Client: My target is a CheY or CheY-like receiver domain from Mucilaginibacter: MDKINILVIDDNPIEHTIMQRMFDKFQLFPKASHSLDARLSMDIFEQHYSTLDLIPDVVFLDLNMPDFSGWNFLESFENVYKKIKKPVDIYILTSSIDNKDKRLPDQYPFVKACITKPIKMDTLLNLHSLYHSSKAAS

The starting design is an 88-residue minibinder: SPPSFATKVYRALKIFVVIVEKSLKDGYEFAKALYKKIKKFIEENENNPDVPEEDILESKIYLDVVGAIVKLLEKAKSVKEFITLLLQ

This is the structural model for those sequences.
């Protein structure tokens, strides 16, 4: 079984607790990491983009964070993405999907979808299946 | 359409964060009350055919989350300590 490195970026600690309890309950994503600070996560990517074990395969990204928002993260990640030698997929988690937020997958090749919080159990199971049943795609 | 019970619990957890940042004691009382409401919902609806099984399963996950929150609030001496423990 391929072990996908997951990073959850959200400034609200409760979101991390909820998601990790879902992961544990259903034995999903054993390599999941959590960040309360999107700027710190970006700094790590900018400094360590060539050390692929430090780079997630999938990011769950909140948009509405103070000081350094998910929109700021996406803008900065566009530059780092060009340097990373593996695919990185970003899934947006948002409390409500604005019309302009729906266009983020069109604006950034690494943004795969926008998901309304709270993430549902069936959505998470489907995403896990996608990354563990399409092993041959690369 | 009206939100599921699990969605209502999620919204209550967002309110909890505001409360606990101002007062650990108020956060603790809120979390205990929320735990009891979730437990009651599960007990009353676990065998109710009108409630989707998925809603019961998600409510059980939220029960575990809120239960862990309650236990951590019993130990934490500050908001910062509570947040640190929650992320472990």
């Amino acid at each position: 079984m391929d072990k996908i490195n997951i990073l959850v970026i959200d400034d609200n600690p409760i979101e991390h607790t909820i998601m990790q309890r879902m992961f544990d309950k259903f034995q999903l994503f054993p390599k999941a990491s959590h960040s309360l600070d999107a700027r710190l996560s970006m700094d790590i990517f900018e400094q360590h983009y060539s050390t692929l074990d430090l780079i997630p395969d999938v990011v769950f990204l909140d948009l509405n964070m103070p000081d350094f928002s998910g929109w700021n993260f996406l803008e900065s990640f566009e530059n780092v993405y060009k340097k990373i030698k593996k695919p990185v997929d970003i899934y947006i988690l948002t409390s409500s999907i604005d019309n302009k937020d729906k266009r983020l997958p069109d604006q950034y090749p690494f943004v795969k979808a926008c998901i309304t919080k709270p993430i549902k159990m069936d959505t998470l199971l489907n995403l896990h299946s996608l990354y563990h049943s399409s092993k041959a795609a690369s | 359409s009206p939100p599921s019970f699990a969605t209502k619990v999620y919204r209550a957890l967002k309110i909890f964060v505001v409360i606990v940042e101002k007062s650990l004691k108020d956060g603790y009382e809120f979390a205990k009350a929320l735990y009891k409401k979730i437990k009651k919902f599960i007990e009353e609806n676990e065998n109710n055919p009108d409630v989707p099984e998925e809603d019961i399963l998600e409510s059980k996950i939220y029960l575990d989350v809120v239960g862990a929150i309650v236990k951590l609030l019993e130990k934490a001496k500050s908001v910062k300590e509570f947040i640190t423990l929650l992320l472990q």

Where do they meet?

Consultant: The binder's first, third and fourth helices cover a mostly helical surface. There the target offers nonpolar P13, I14, I18, M22, F26, P118 and M121, along with polar or charged N12, E15, T17, R21, K25, K120 and D122. All structures and binding outcomes here are computed, not measured. Each variant is compared with the parent, meaning the best design so far.

Client: What happens with Y10V and K14E?

Consultant: This variant is far less likely to bind, by the model. Binder Y10 hydrogen-bonds to target E15 and lies against E15, I18, K117 and P118, whereas valine reaches only P118. Binder E14 gains a hydrogen bond to target S95, but that probably cannot make up for the missing ring.

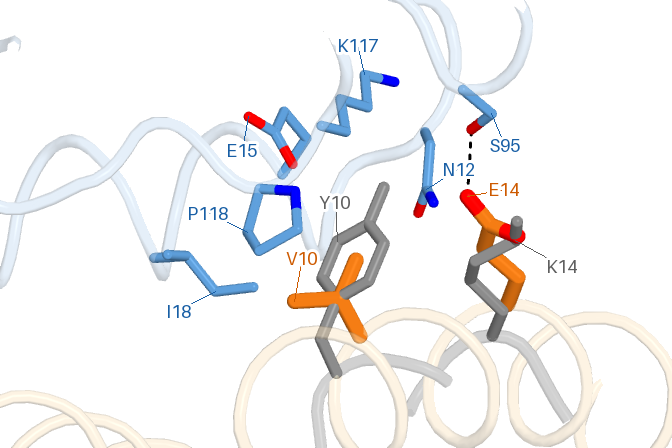
Y10V and K14E near target E15, I18, S95 and P118, with old side chains gray, new ones orange and target residues blue. In every panel, a dashed line is a polar contact in that particular model; the discussion ignores those that don't recur across predictions.

Client: How about L13W with V65Q?

Consultant: The pair is predicted to be very harmful. In the parent, L13 touches target I14 and I18, and V65 sits against target T17, I18 and R21. The variant has no reliable placement, so there are no new contacts to read. Added bulk and polarity may both suit this patch poorly.

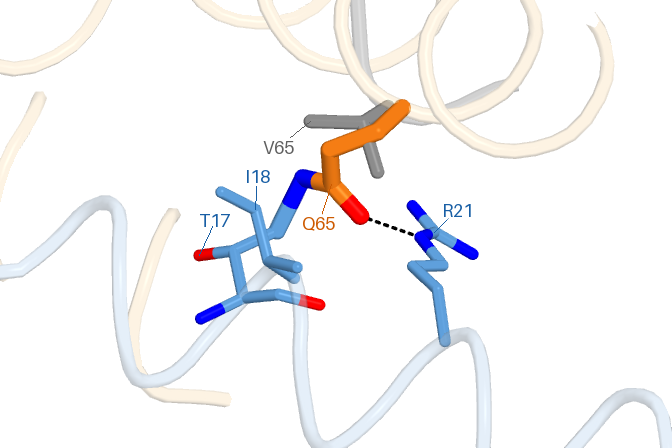
V65Q beside target T17, I18 and R21.

Client: And Y10R with I83F?

Consultant: These are expected to reduce affinity sharply. Binder R10 forms a salt bridge with target E15 and still meets P118, but gives up tyrosine's packing against I18 and K117. Binder F83 touches target P13, as isoleucine does. A complementary charge seems a poor substitute for the broad aromatic face.

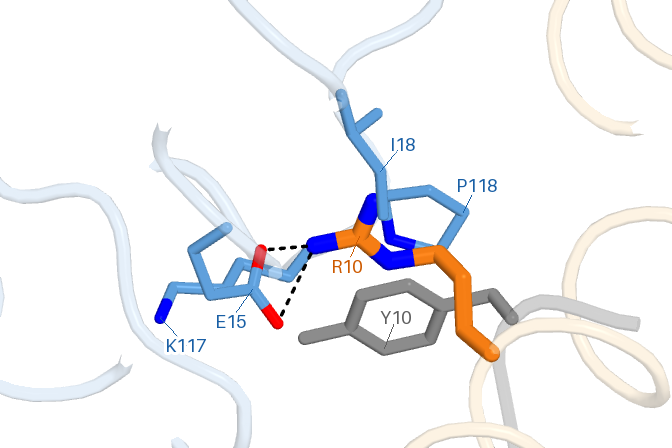
Y10R among target E15, I18, K117 and P118.

Client: What do Y62W and I69L do?

Consultant: By the model, they make binding much less likely. Binder W62 keeps target I18 and adds P118, while position 69 still touches target I14. Elsewhere, binder E58 loses its hydrogen bond to the backbone of target M121, and binder I61 leaves target M22. The larger ring may unsettle its neighbours on the third helix.

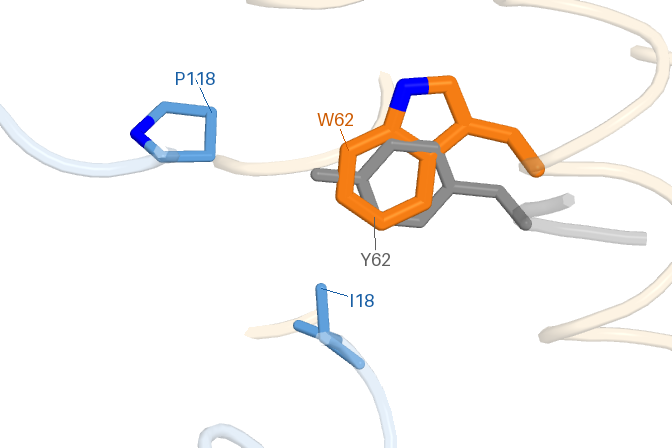
Y62W with target I18 and P118.

Client: What about K14T and V17E?

Consultant: Together they are expected to enhance affinity, and this variant becomes the parent. Binder E17 keeps valine's contact with target I14 and adds a hydrogen bond to N12, plausibly because glutamate combines a nonpolar stem with a polar tip. Binder K14 only grazes target S95, and T14 has no lasting contact. Neither replacement can be credited alone.

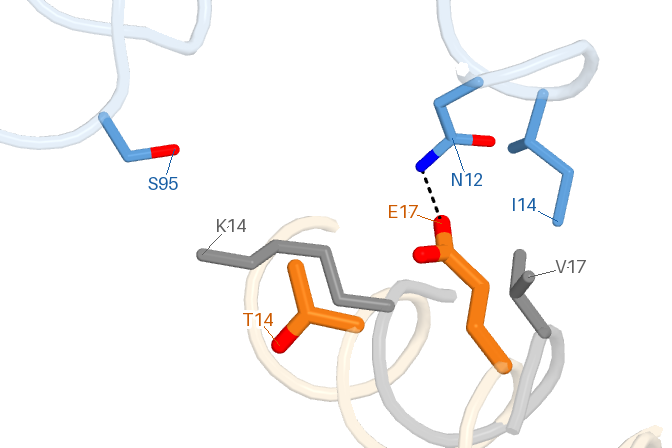
V17E and K14T near target N12, I14 and S95.

Client: How does that parent respond to L13I and K60E?

Consultant: The change is predicted to be helpful, and both replacements carry forward. Binder K60 has no stable partner on the target, whereas E60 forms a salt bridge with target K25. Position 13 only brushes the target either way. The charge reversal is the likelier explanation, though it is not tested separately.

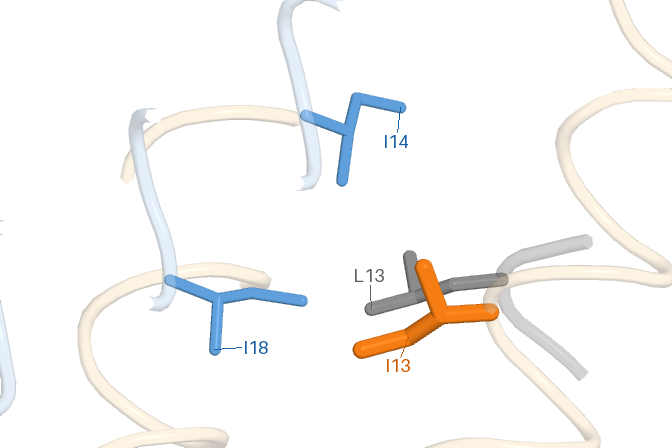
L13I near target I14 and I18.

Client: Suppose E60K is paired with L63K?

Consultant: A large drop in affinity is expected. The salt bridge to target K25 disappears, the binder shifts, and its E54 leaves target M121 and D122. Position 63 has no consistent target contact before or after, so any harm from that lysine may come through the binder's own fold.

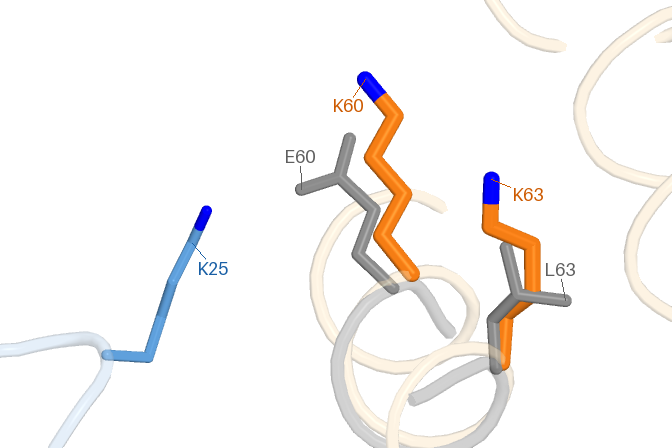
E60K and L63K with target K25.

Client: What of L57W and I61W?

Consultant: The variant is much less likely to bind, according to the model. Binder L57 rests on target F26 and M121, but W57 holds neither. Binder I61 fits against target R21, M22, K25 and F26, and W61 trades F26 for M121. Hydrogen bonds to target N12 and K120 also go, suggesting that the bulky rings disturb the wider fit.

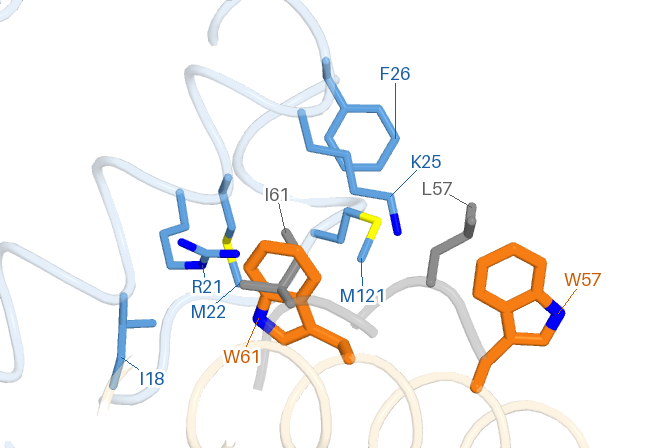
I61W and L57W by target M22, K25, F26 and M121.

Client: And V65R with L86F?

Consultant: That combination is predicted to be severely harmful. The parent's V65 lies against target T17, I18 and R21, and its L86 against target P13 and I14. The model cannot place the variant with confidence. A long, positive side chain beside target R21 could cause crowding and repulsion, and the phenylalanine may contribute too.

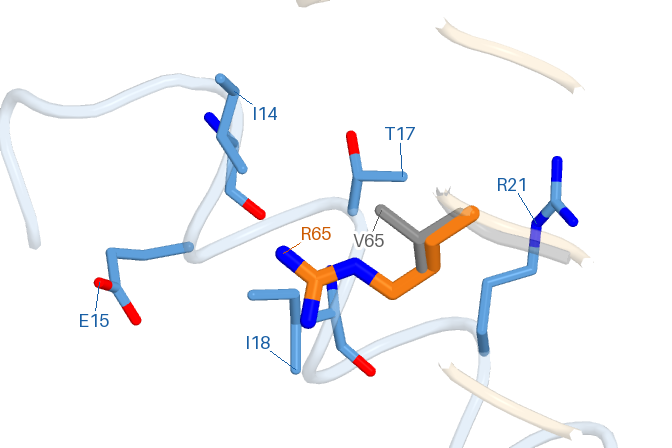
V65R laid onto the parent's pose, near target T17, I18 and R21.

Client: How do Y10S and E54K fare?

Consultant: They are expected to reduce affinity greatly. Binder K54 turns a like-charge pairing with target D122 into a salt bridge, which looks favorable. However, binder S10 retains only target P118 from tyrosine's partners, and binder E58 loses its salt bridge to target K120. Those losses probably outweigh the gain.

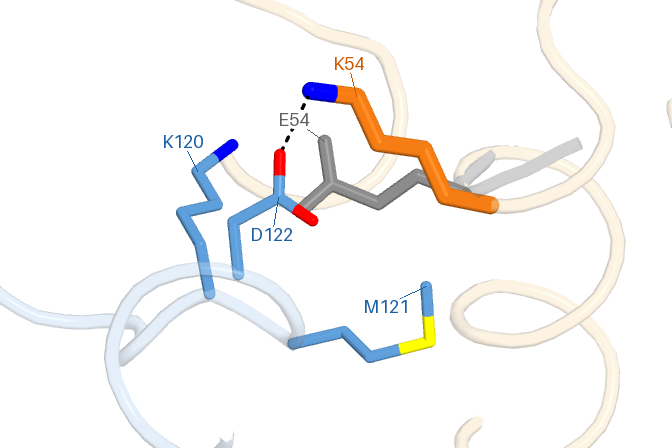
E54K beside target K120, M121 and D122.

Client: What follows from E17V and I61V?

Consultant: They are predicted to be harmless but no improvement, so the parent stays. Binder V17 loses the hydrogen bond to target N12 and only skims I14. Binder V61 keeps isoleucine's partners, while binder E58 and Y62 now reach target M22. A loss and a gain may cancel, or both may be small.

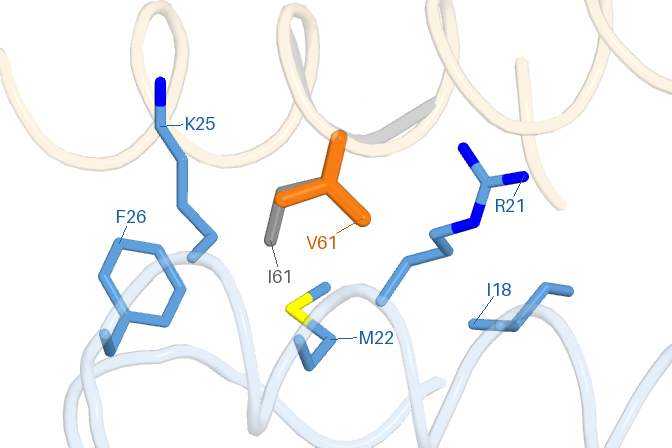
I61V among target R21, M22, K25 and F26.

Client: And Y10E with I61Q?

Consultant: Binding becomes far less likely in the model, which finds no dependable arrangement for the complex. Glutamate would put a negative charge near target E15, where tyrosine offers a hydrogen bond. Glutamine would bring a polar amide to target M22 and F26, where isoleucine packs. Either could be responsible.

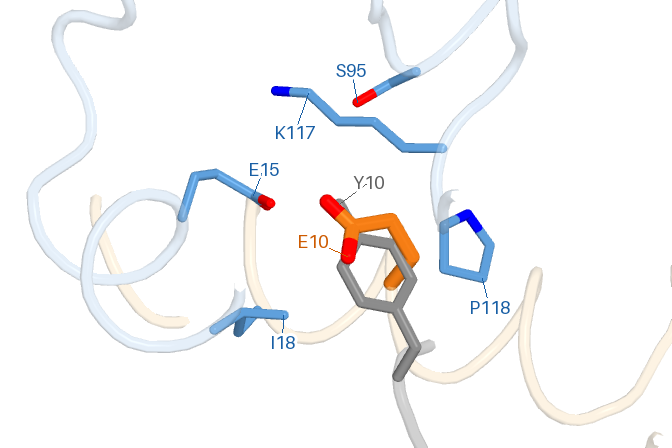
Y10E near target E15, I18, K117 and P118.

Client: What if I61Q comes with L86I?

Consultant: This is also predicted to be very harmful. Binder Q61 makes only glancing contact with target M22, K25 and F26, and position 86 moves from target P13 and I14 to T17. Hydrogen bonds to target N12 and K120 are lost as well. That fits a preference for a nonpolar residue at 61, without proving it.

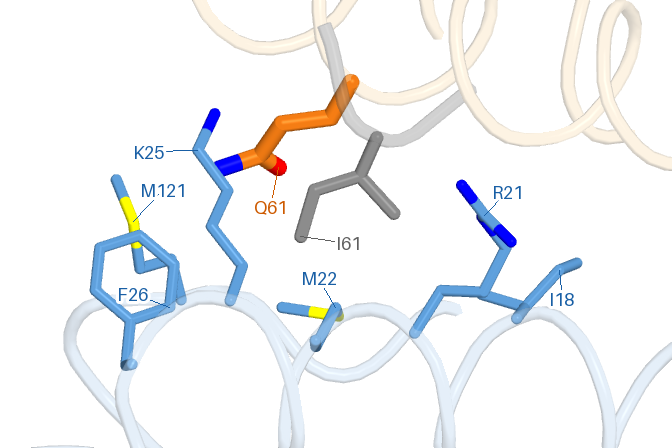
I61Q facing target M22, K25 and F26.

Client: How about I61V with I83Y?

Consultant: This variant is more likely to bind, by the model, and becomes the parent. Binder I83 scarcely reaches target P13, whereas Y83 lies against both P13 and I14. Binder V61 keeps its patch, and binder E58 and Y62 again gain target M22. Since I61V with E17V is neutral, the tyrosine's broader surface may supply the benefit, but neither replacement is isolated.

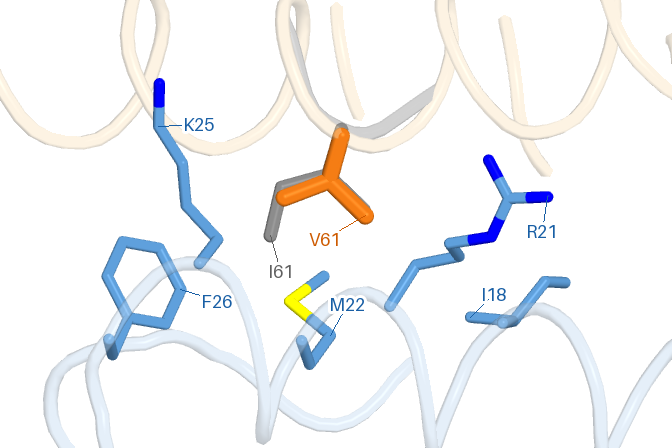
I61V beside target R21, M22, K25 and F26.

Client: What do E58D and V61E bring?

Consultant: They are expected to reduce affinity steeply. Binder E58 forms a salt bridge with target K120 and a hydrogen bond to the M121 backbone, but aspartate, a carbon shorter, hardly reaches either. Binder E61 gains a salt bridge to target K25, yet puts charge against M22 and F26. Lost reach and a partly buried charge are both plausible costs.

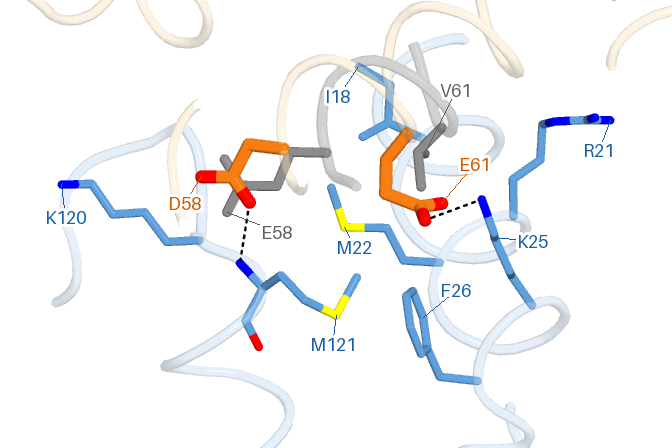
V61E and E58D near target M22, K25, F26, K120 and M121.

Client: And E54M with L57V?

Consultant: Predicted affinity is essentially unchanged, so the parent is kept. Binder M54 still touches target M121 and D122, shedding both the like-charge pairing and the backbone hydrogen bond with D122. Binder V57 keeps target F26 but swaps M121 for K25. These trades may roughly balance.

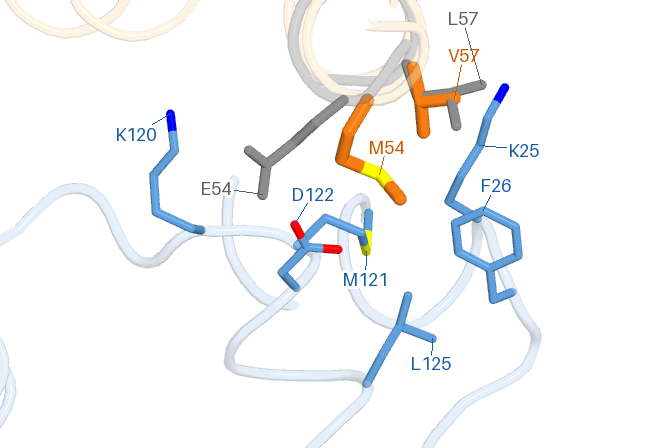
E54M and L57V by target K25, F26, M121 and D122.

Client: Which design is best overall?

Consultant: The one carrying L13I, K14T, V17E, K60E, I61V and I83Y, which by the model is far more likely to bind than the start: SPPSFATKVYRAITIFEVIVEKSLKDGYEFAKALYKKIKKFIEENENNPDVPEEDILESEVYLDVVGAIVKLLEKAKSVKEFYTLLLQ

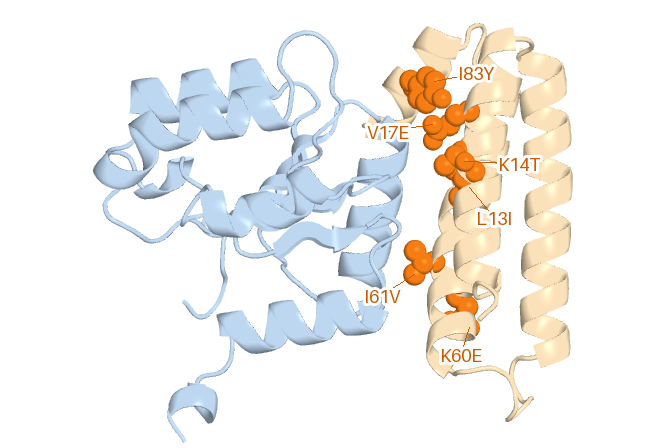
The whole final complex, with the target pale blue, the binder pale orange and side chains that differ from the start as orange spheres.

Client: So what does this target want from a binder?

Consultant: The predictions favor closely fitted nonpolar side chains with well-placed glutamates around them, although paired replacements make each assignment an inference. On the binder's first helix, they favor Y10, which both hydrogen-bonds to target E15 and covers I18, K117 and P118. On the third, they favor valine or isoleucine at 61 against target M22 and F26, a modest aliphatic residue at 57, and Y62 and V65 over target I18. On the fourth, Y83 and L86 suit target P13 and I14.

Among the polar contacts, binder E58 appears to need its full length to reach target K120 and the M121 backbone, and binder E60 complements target K25. Binder E17 suits target N12, though it seems less essential.

The predictions argue against giving up the tyrosine at binder position 10, putting polar or charged residues at 61 or 65, and crowding 13, 57, 61 or 62 with tryptophan. They also disfavor gaining a salt bridge at the cost of a close nonpolar fit.